A helical minibinder against the ATP-binding domain of SMARCAL1

The target is a segment of the helicase ATP-binding domain of human SMARCAL1 (SWI/SNF-related matrix-associated actin-dependent regulator of chromatin subfamily A-like protein 1). The site is a largely nonpolar helical surface, bordered by loops and charged side chains.

Target sequence: NFAIAKGGRLLLADDMGLGKTIQAICIAAFYRKEWPLLVVVPSSVRFTWEQAFLRWLPSLSPDCINVVVTGKDRLTAGLINIVSFDLLSKLEKQLKTPFKVVIIDESHFLKNSRTARCRAAMPVLKVAKRVILLSGTPAMSRPAELYTQIIAVKPT

Starting binder, 81 residues in three helices: SEDEEFLERLAQNVVRYLLAQFSEIRELKASGASKETIDKMFSALRNLLAVFSAIAKAENRLDLMERVKDVFEKESSEIAN

In silico complex, binder last:
């Protein structure tokens, strides 16, 4: 939508889920010189996101994508690093090296600012230069839940 | 250059996706899908065009922007009939 004009910090919150993954990949790829990229997603869709990147980015080698599956894996082992919300909490010490470009899939998982997921994610989002949040259910959110997502995309 | 080749190939992927999605819209319209469903699919494609257009413009590749835009406009006008 307007990500380039806003410096790459935005929430993709419409209810059409089919196009949002592609839009996020394109926006992140515009900033590809600032990678490594961090992609935070629900555990069940980590490999779906891997396949989406391979399908949509020209000439991308599978070796460039690191899908984090255990707490012993490195968050920065790839050019594109895909991690679950739960594993992000376990790998907190590795977040001392900041990511400049971050995608968060299903950002409604950040609805409650008191959760471990939100506590782990918010410091990452605050130091990142480019933040792309995807949410497919904004109509179900209470105002306080939307506030957390709005704060996450606020310029730093 | 590497950046030019990347953007050209990305444009090709966007065009391929647009053509496939417009084909799906035509099939759904012919089978009686609601106007709401068709409009949502159009909106998603318009958003993708907007994202790609912003990238192409920022990279000073208005030729690629126009190429993708022309595909979108041609396919959308054929559905209007």
């Amino acid at each position: 939508n307007f990500a380039i004009a806003k410096g790459g910090r935005l929430l993709l919150a419409d209810d059409m889920g089919l196009g949002k993954t592609i839009q996020a990949i394109c926006i992140a790829a515009f900033y590809r010189k600032e990678w490594p990229l961090l992609v935070v997603v629900p555990s069940s869709v980590r490999f779906t996101w891997e396949q989406a990147f391979l399908r949509w980015l020209p000439s991308l080698s599978p070796d460039c994508i690191n899908v984090v599956v255990t707490g012993k894996d490195r968050l920065t082992a790839g050019l594109i690093n895909i991690v679950s919300f739960d594993l992000l909490s376990k790998l907190e010490k590795q977040l001392k090296t900041p990511f400049k470009v971050v995608i968060i899939d299903e950002s409604h998982f950040l609805k409650n600012s008191r959760t471990a997921r939100c506590r782990a994610a918010m410091p990452v989002l605050k130091v990142a230069k480019r933040v792309i949040l995807l949410s497919g259910t904004p109509a179900m959110s209470r105002p306080a839940e939307l506030y957390t997502q709005i704060i996450a995309v606020k310029p730093t | 250059s590497e950046d030019e080749e990347f953007l050209e190939r990305l444009a090709q992927n966007v065009v391929r996706y647009l053509l496939a999605q417009f084909s799906e819209i035509r099939e759904l319209k012919a089978s009686g899908a609601s106007k709401e469903t068709i409009d949502k699919m159009f909106s998603a494609l318009r958003n993708l065009l907007a994202v790609f257009s912003a990238i192409a413009k920022a990279e000073n590749r208005l030729d690629l922007m126009e190429r993708v835009k022309d595909v979108f406009e041609k396919e959308s006008s054929e559905i209007a009939n």

Every structure here is predicted, and every outcome is inferred from those predictions rather than measured.

At the start, binder helix 1 places D3 against target R32 and K33, F6 among target A29, R32, L57 and P58, and N13 and Y17 on target W56. Helix 2 stretches from target M16 past Q23, C26 and I27 to F30. Each design changes the binder of the current lead and is compared with that lead.

A44S is predicted to be beneficial and becomes the current lead. On helix 2, the alanine only grazes target M16 and Q23, whereas the serine rests against M16. A slightly larger, more polar side chain may suit this edge of the site, although no hydrogen bond appears to account for the gain.

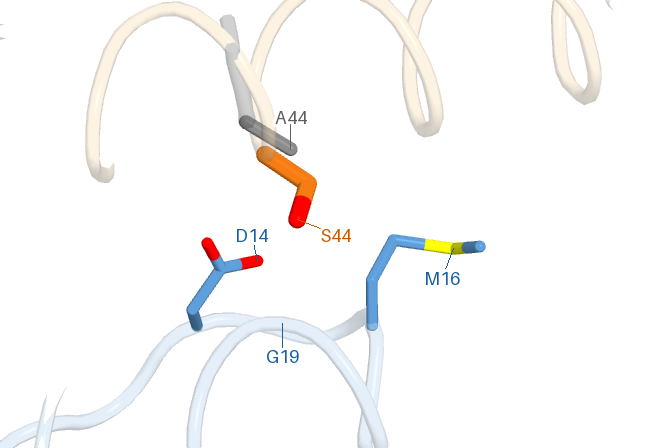
A44S, with the old side chain in gray, the new one in orange, and target D14, M16 and G19 in blue. Here and below, any dashes link polar atoms that lie close in one sampled model; only those that persist from model to model count as bonds in the text.

L19R is predicted to be neutral and is not kept. Neither side chain at this helix 1 position holds a contact with the target. Elsewhere, binder V51 picks up target F2 while binder K40 lets go of target M16.

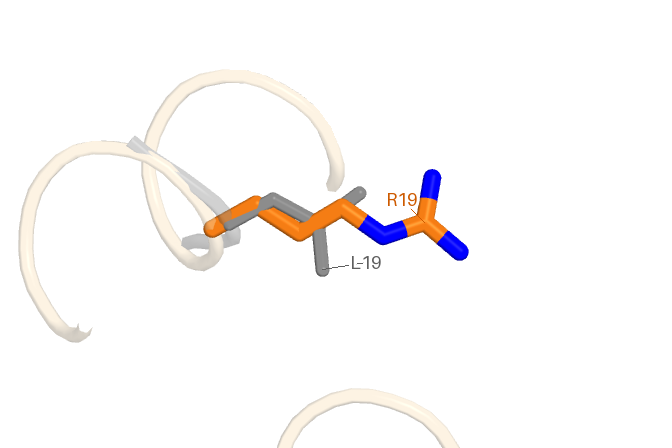
L19R, with no target residue near enough to draw.

F6R is computed to be unfavorable. The phenylalanine lies against target A29, R32, L57 and P58, and the arginine retains only R32. The salt bridge from binder D3 to target R32 also goes, as does the hydrogen bond from binder R9 to target S59. A flexible cation is probably a poor substitute for a ring in this mostly nonpolar patch, particularly beside another arginine. F6 stays.

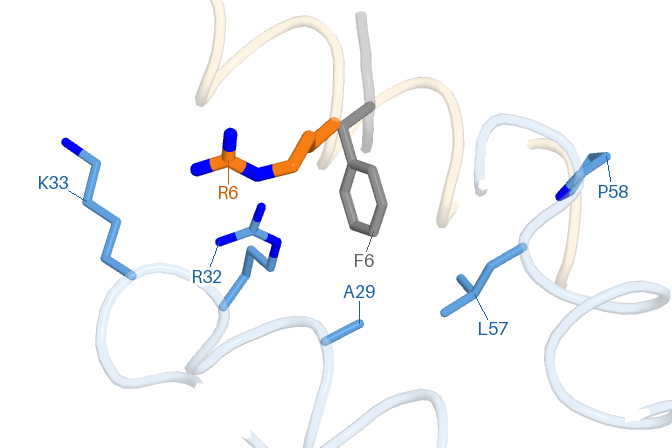
F6R among target A29, R32, K33, L57 and P58.

N13S is predicted to stabilize the complex and joins A44S in the current lead. On helix 1, both asparagine and serine hydrogen-bond to the backbone of target W56 and lie against that residue. The contacts do not explain the gain, though the shorter side chain may make the same bond with less conformational freedom to lose.

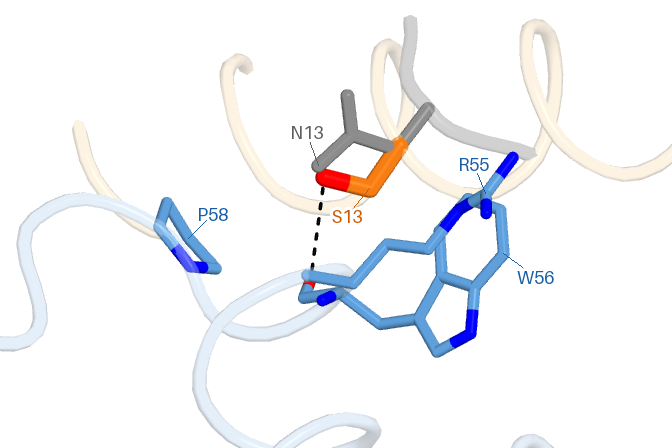
N13S beside target R55, W56 and P58.

For A50G, the predicted effect is neutral. The helix 2 alanine has no lasting target contact, while the glycine forms a backbone-to-backbone hydrogen bond with target N1. Any benefit may be offset by glycine's low helix propensity, and the lead keeps its alanine.

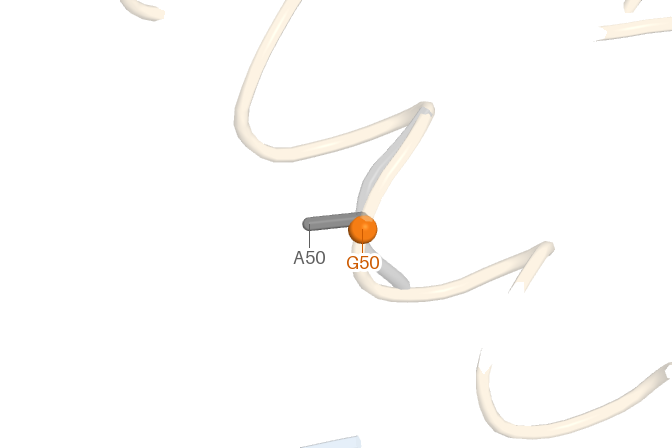
A50G, with no target residue within drawing range.

D3E/K29R/I55A/K57G is also predicted to be neutral and is set aside. Binder E3 touches target K33 but lacks the aspartate's salt bridges, and A55 keeps target F30 while losing target C26. Binder positions 29 and 57 stay off the target. The binder shifts, bringing its L7 onto target F30 and its L10 onto target A29, which may compensate for the losses.

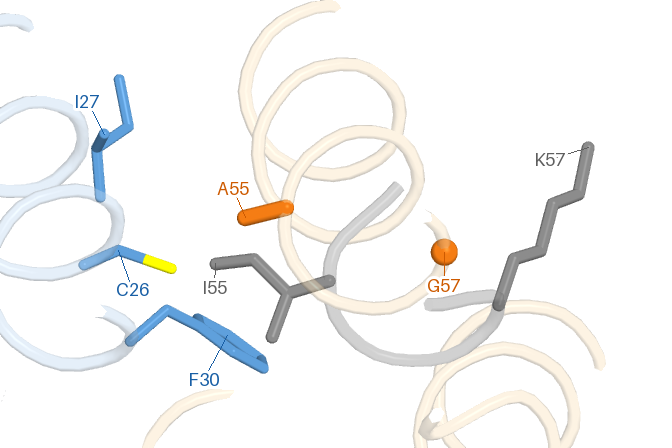
I55A and K57G with target C26, I27 and F30.

A58G is predicted to destabilize the complex severely and is discarded. The alanine methyl on helix 2 sits against target F30, and glycine has nothing to put there. Binder S13 also loses its hold on target W56. Removing the methyl probably costs both local packing and helix rigidity, with effects that reach across the interface.

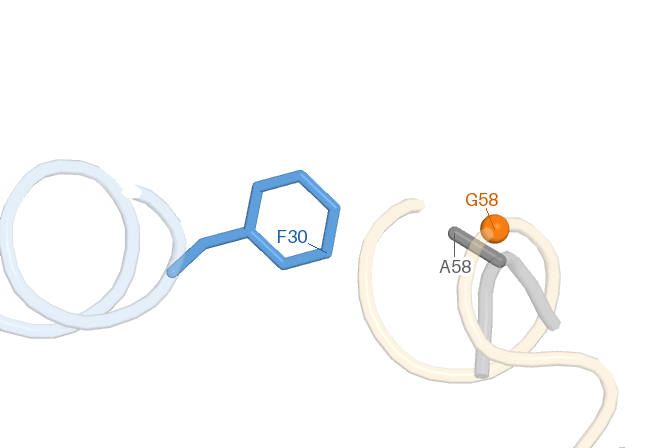
A58G beside target F30.

S13N/K40R/S44A/S76A is computed to be strongly unfavorable, so the lead stands. Binder N13 preserves the contacts with target W56, and A44 meets target M16, but R40 only brushes M16 where the lysine lay against target D15 and M16. Binder position 76, on helix 3, is away from the interface. Binder L48 and V51 both lose target Q23. Undoing the two earlier gains plausibly contributes, but the four changes cannot be separated.

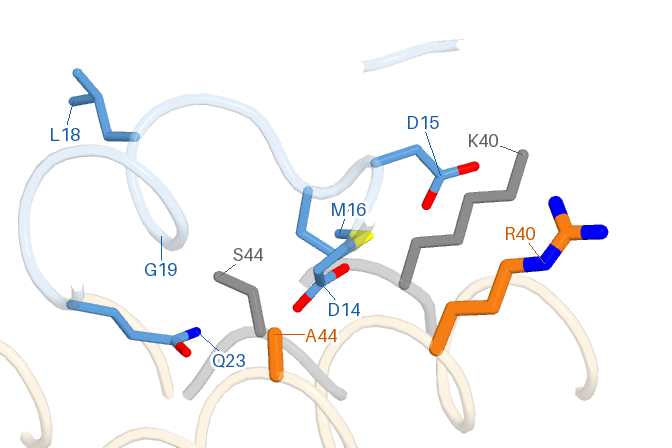
S44A and K40R with target D14, D15, M16, L18, G19 and Q23.

D3E/A11F/S44A/E75K is predicted to be neutral and is not carried forward. Binder E3 keeps the salt bridge to target K33 and trades the one to target R32 for a backbone hydrogen bond. Binder A44 settles on target L18, which the serine only skimmed, and positions 11 and 75 make no steady contact. In this company, at least, serine at 44 is dispensable.

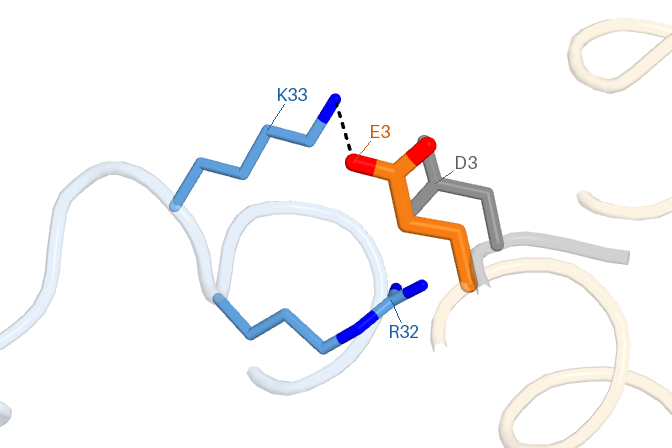
D3E with target R32 and K33.

D3E/L10M/S13Y/V51I is predicted to be highly deleterious and is dropped. In the lead, binder D3 pairs with target R32 and K33, L10 touches target C26, S13 bonds to target W56, and V51 lies on target Q23 and I27. The altered binder cannot be placed reliably, so its contacts are unknown. Since D3E appears in two neutral designs, crowding by the other, bulkier replacements is a reasonable guess, with no single culprit established.

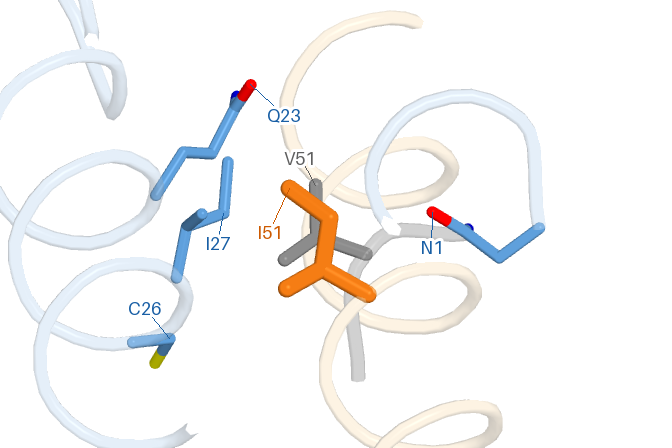
V51I among target N1, Q23, C26 and I27.

S43R is computed to be slightly unfavorable and is not adopted. The helix 2 serine hardly reaches target N1, while the arginine forms a salt bridge with target D15. At the other end of the site, however, binder F6 and R9 come off target P58. An exposed ion pair may not repay that lost packing.

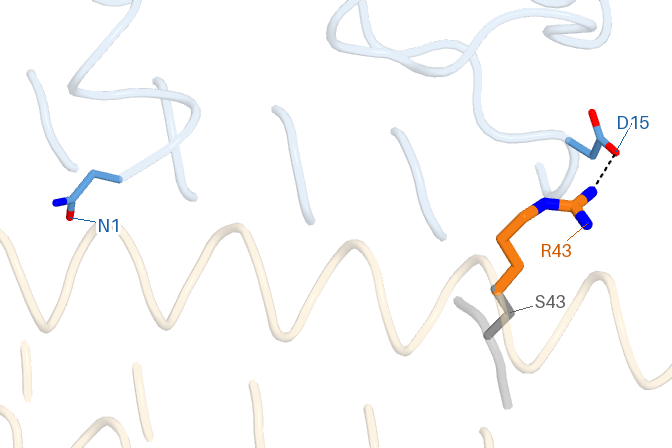
S43R with target N1 and D15.

R16D is predicted to be neutral, leaving the lead as it is. The helix 1 arginine hydrogen-bonds to the backbone of target R55, and the aspartate finds no partner. Tolerance of a charge reversal suggests that this bond contributes little.

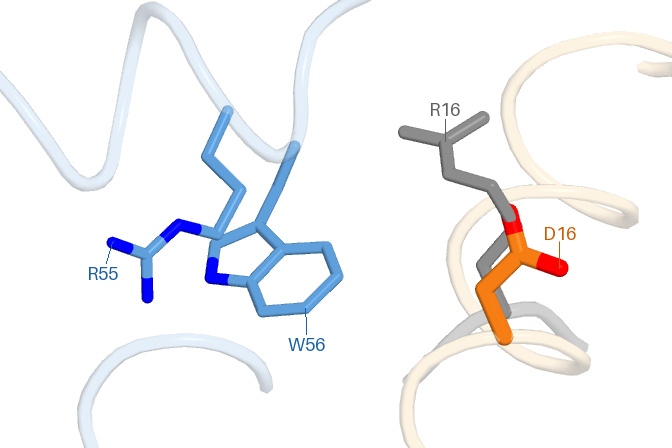
R16D near target R55 and W56.

F6D is predicted to destabilize the complex greatly. The lead's ring rests on target A29, R32 and P58, and with aspartate there is no trustworthy binding arrangement to inspect. Both a positive and a negative replacement have now fared badly, which points to a need for nonpolar bulk here. The phenylalanine is retained.

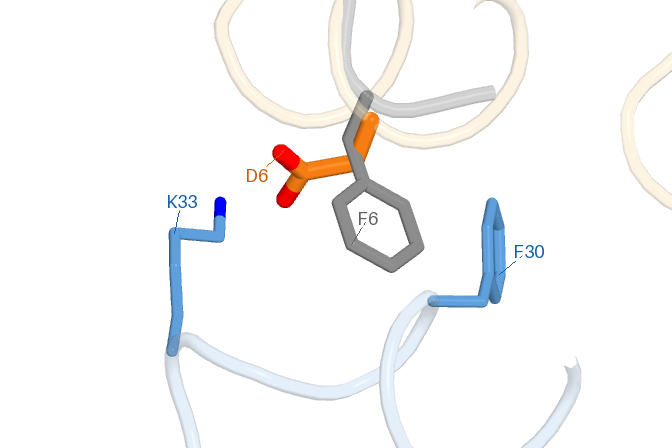
F6D with target F30 and K33, the old binder superimposed on the new pose.

L7W/K40R/S43R/E59K is computed to be strongly favorable, and all four changes enter the current lead. Binder L7 has no steady contact, but W7 reaches from helix 1 onto target A29 and F30. Binder R40 turns the lysine's contact with target D15 into a salt bridge and stays on target M16. Binder R43 only skirts target D14 and D15, and K59 leans on target F30 as the glutamate did. A broad indole on a nonpolar surface and a guanidinium beside a carboxylate both make chemical sense. W7 is a tempting explanation, given that S43R alone was slightly unfavorable and K40R appeared in a strongly unfavorable design, but no variant isolates it.

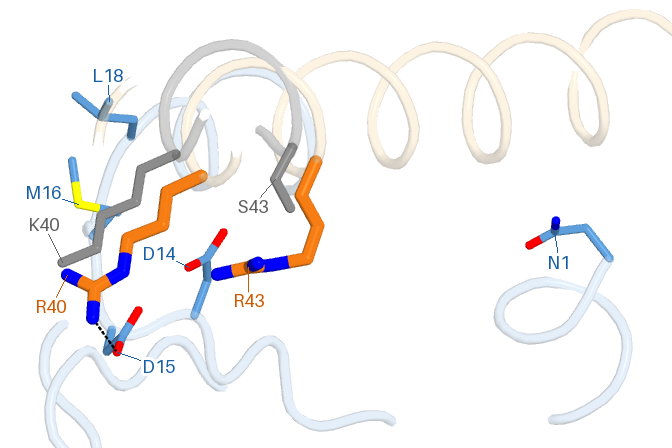
K40R and S43R with target N1, D14, D15, M16 and L18.

V68A is predicted to be deleterious, though with some doubt, and is left out. Neither residue at this helix 3 position engages the target, so the contacts offer no explanation. The smaller side chain might weaken the packing that supports the binding helices.

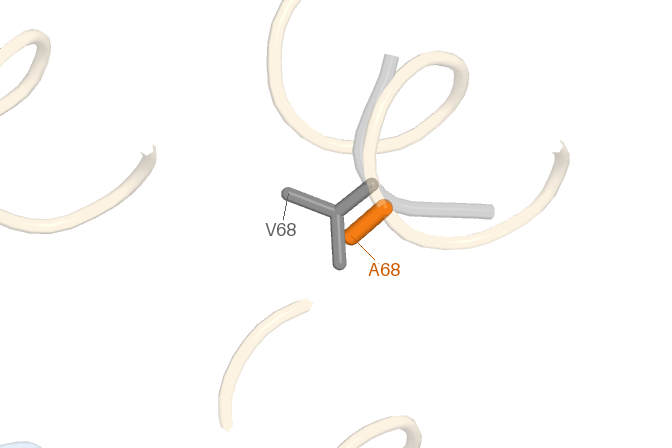
V68A, with no target residue close enough to show.

L19R, made on the current lead, is computed to be unfavorable and is rejected. Again, neither leucine nor arginine has a lasting target contact, and a new salt bridge from binder E2 to target R32 does not rescue the design. The same change was neutral earlier, so its cost seems to depend on the surrounding sequence in a way the contacts do not reveal.

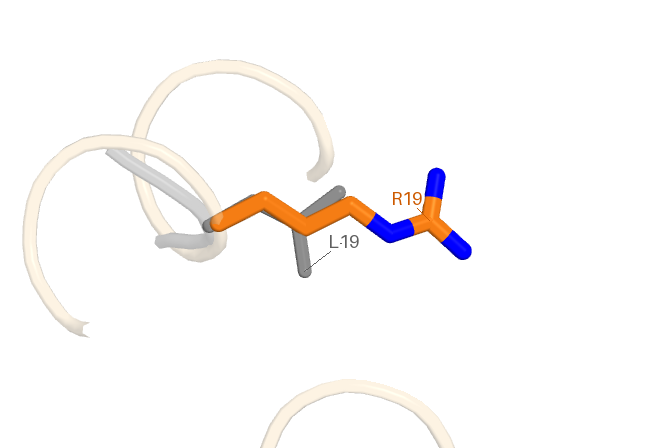
L19R, with no target residue in drawing range.

A58G is predicted to be deleterious in this background too, and the alanine remains. Its contact with target F30 dwindles to a faint touch with glycine, and binder L48 loses target Q23. Even with binder W7 on the same target ring, the methyl group or the helix stability it brings appears to matter.

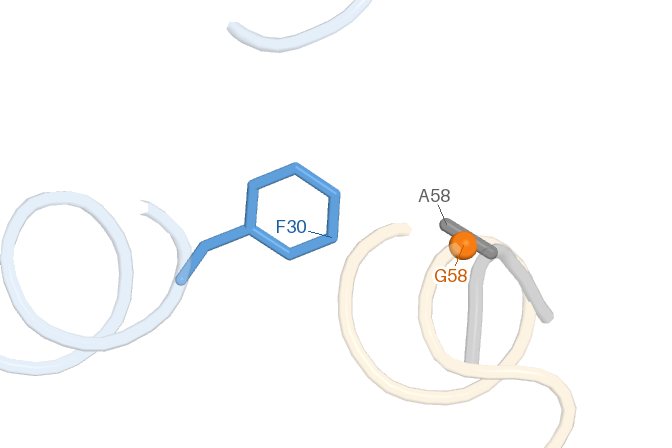
A58G next to target F30.

With S13T, the predicted effect is neutral, and serine is kept. Threonine still lies against target W56 but loses the hydrogen bond to its backbone. Binder L10 moves from target C26 to W56, and binder F6 regains target P58, so adjusted packing may make up for the bond.

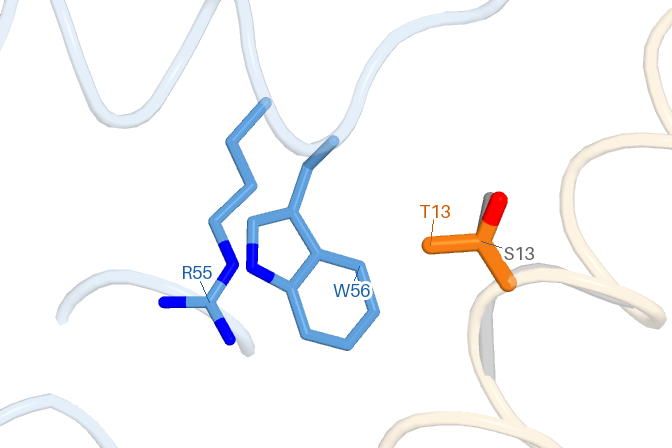
S13T with target R55 and W56, the old binder superimposed on the new pose.

The best design overall is L7W/N13S/K40R/S43R/A44S/E59K, which is computed to be far more favorable than the start and has a confidently predicted interface.

Final sequence: SEDEEFWERLAQSVVRYLLAQFSEIRELKASGASKETIDRMFRSLRNLLAVFSAIAKAKNRLDLMERVKDVFEKESSEIAN

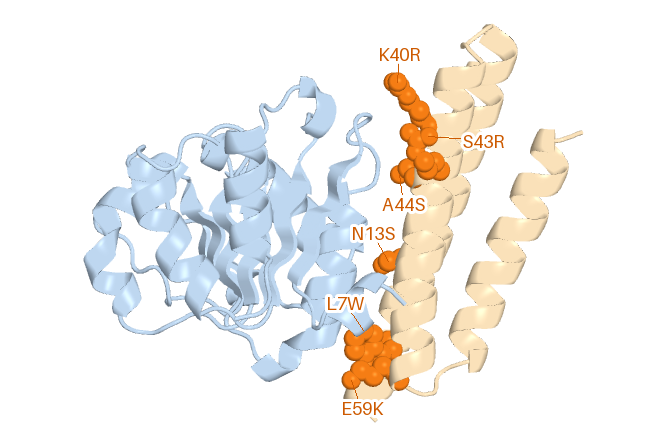
The final complex, with the target in pale blue, the binder in pale orange, and side chains that differ from the start as orange spheres.

The predictions favor a binder that covers the target's nonpolar surface with two well-supported helices. On helix 1, that means aromatic F6 against target A29 and R32, W7 against target A29 and F30, and Y17 against target I22 and W56, with aliphatic L10 on target C26. Binder position 13 does best with a small hydroxyl side chain, serine or threonine, beside target W56. On helix 2, aliphatic L48, V51 and I55 follow the target helix from I22 to F30, and A58 sets its methyl against that last ring.

At the edges, the favored design pairs an acid at binder position 3 with target R32 and arginine at binder position 40 with target D15, though R40 and W7 are supported only as part of a group of changes. Individual polar contacts seem negotiable, and adding a salt bridge is no guarantee of a predicted gain. The predictions argue against a charge at binder position 6, glycine at 58, and enlarging 10, 13 and 51 together. More tentatively, they favor keeping binder L19 and V68 hydrophobic and full-sized, even though neither holds a contact with the target.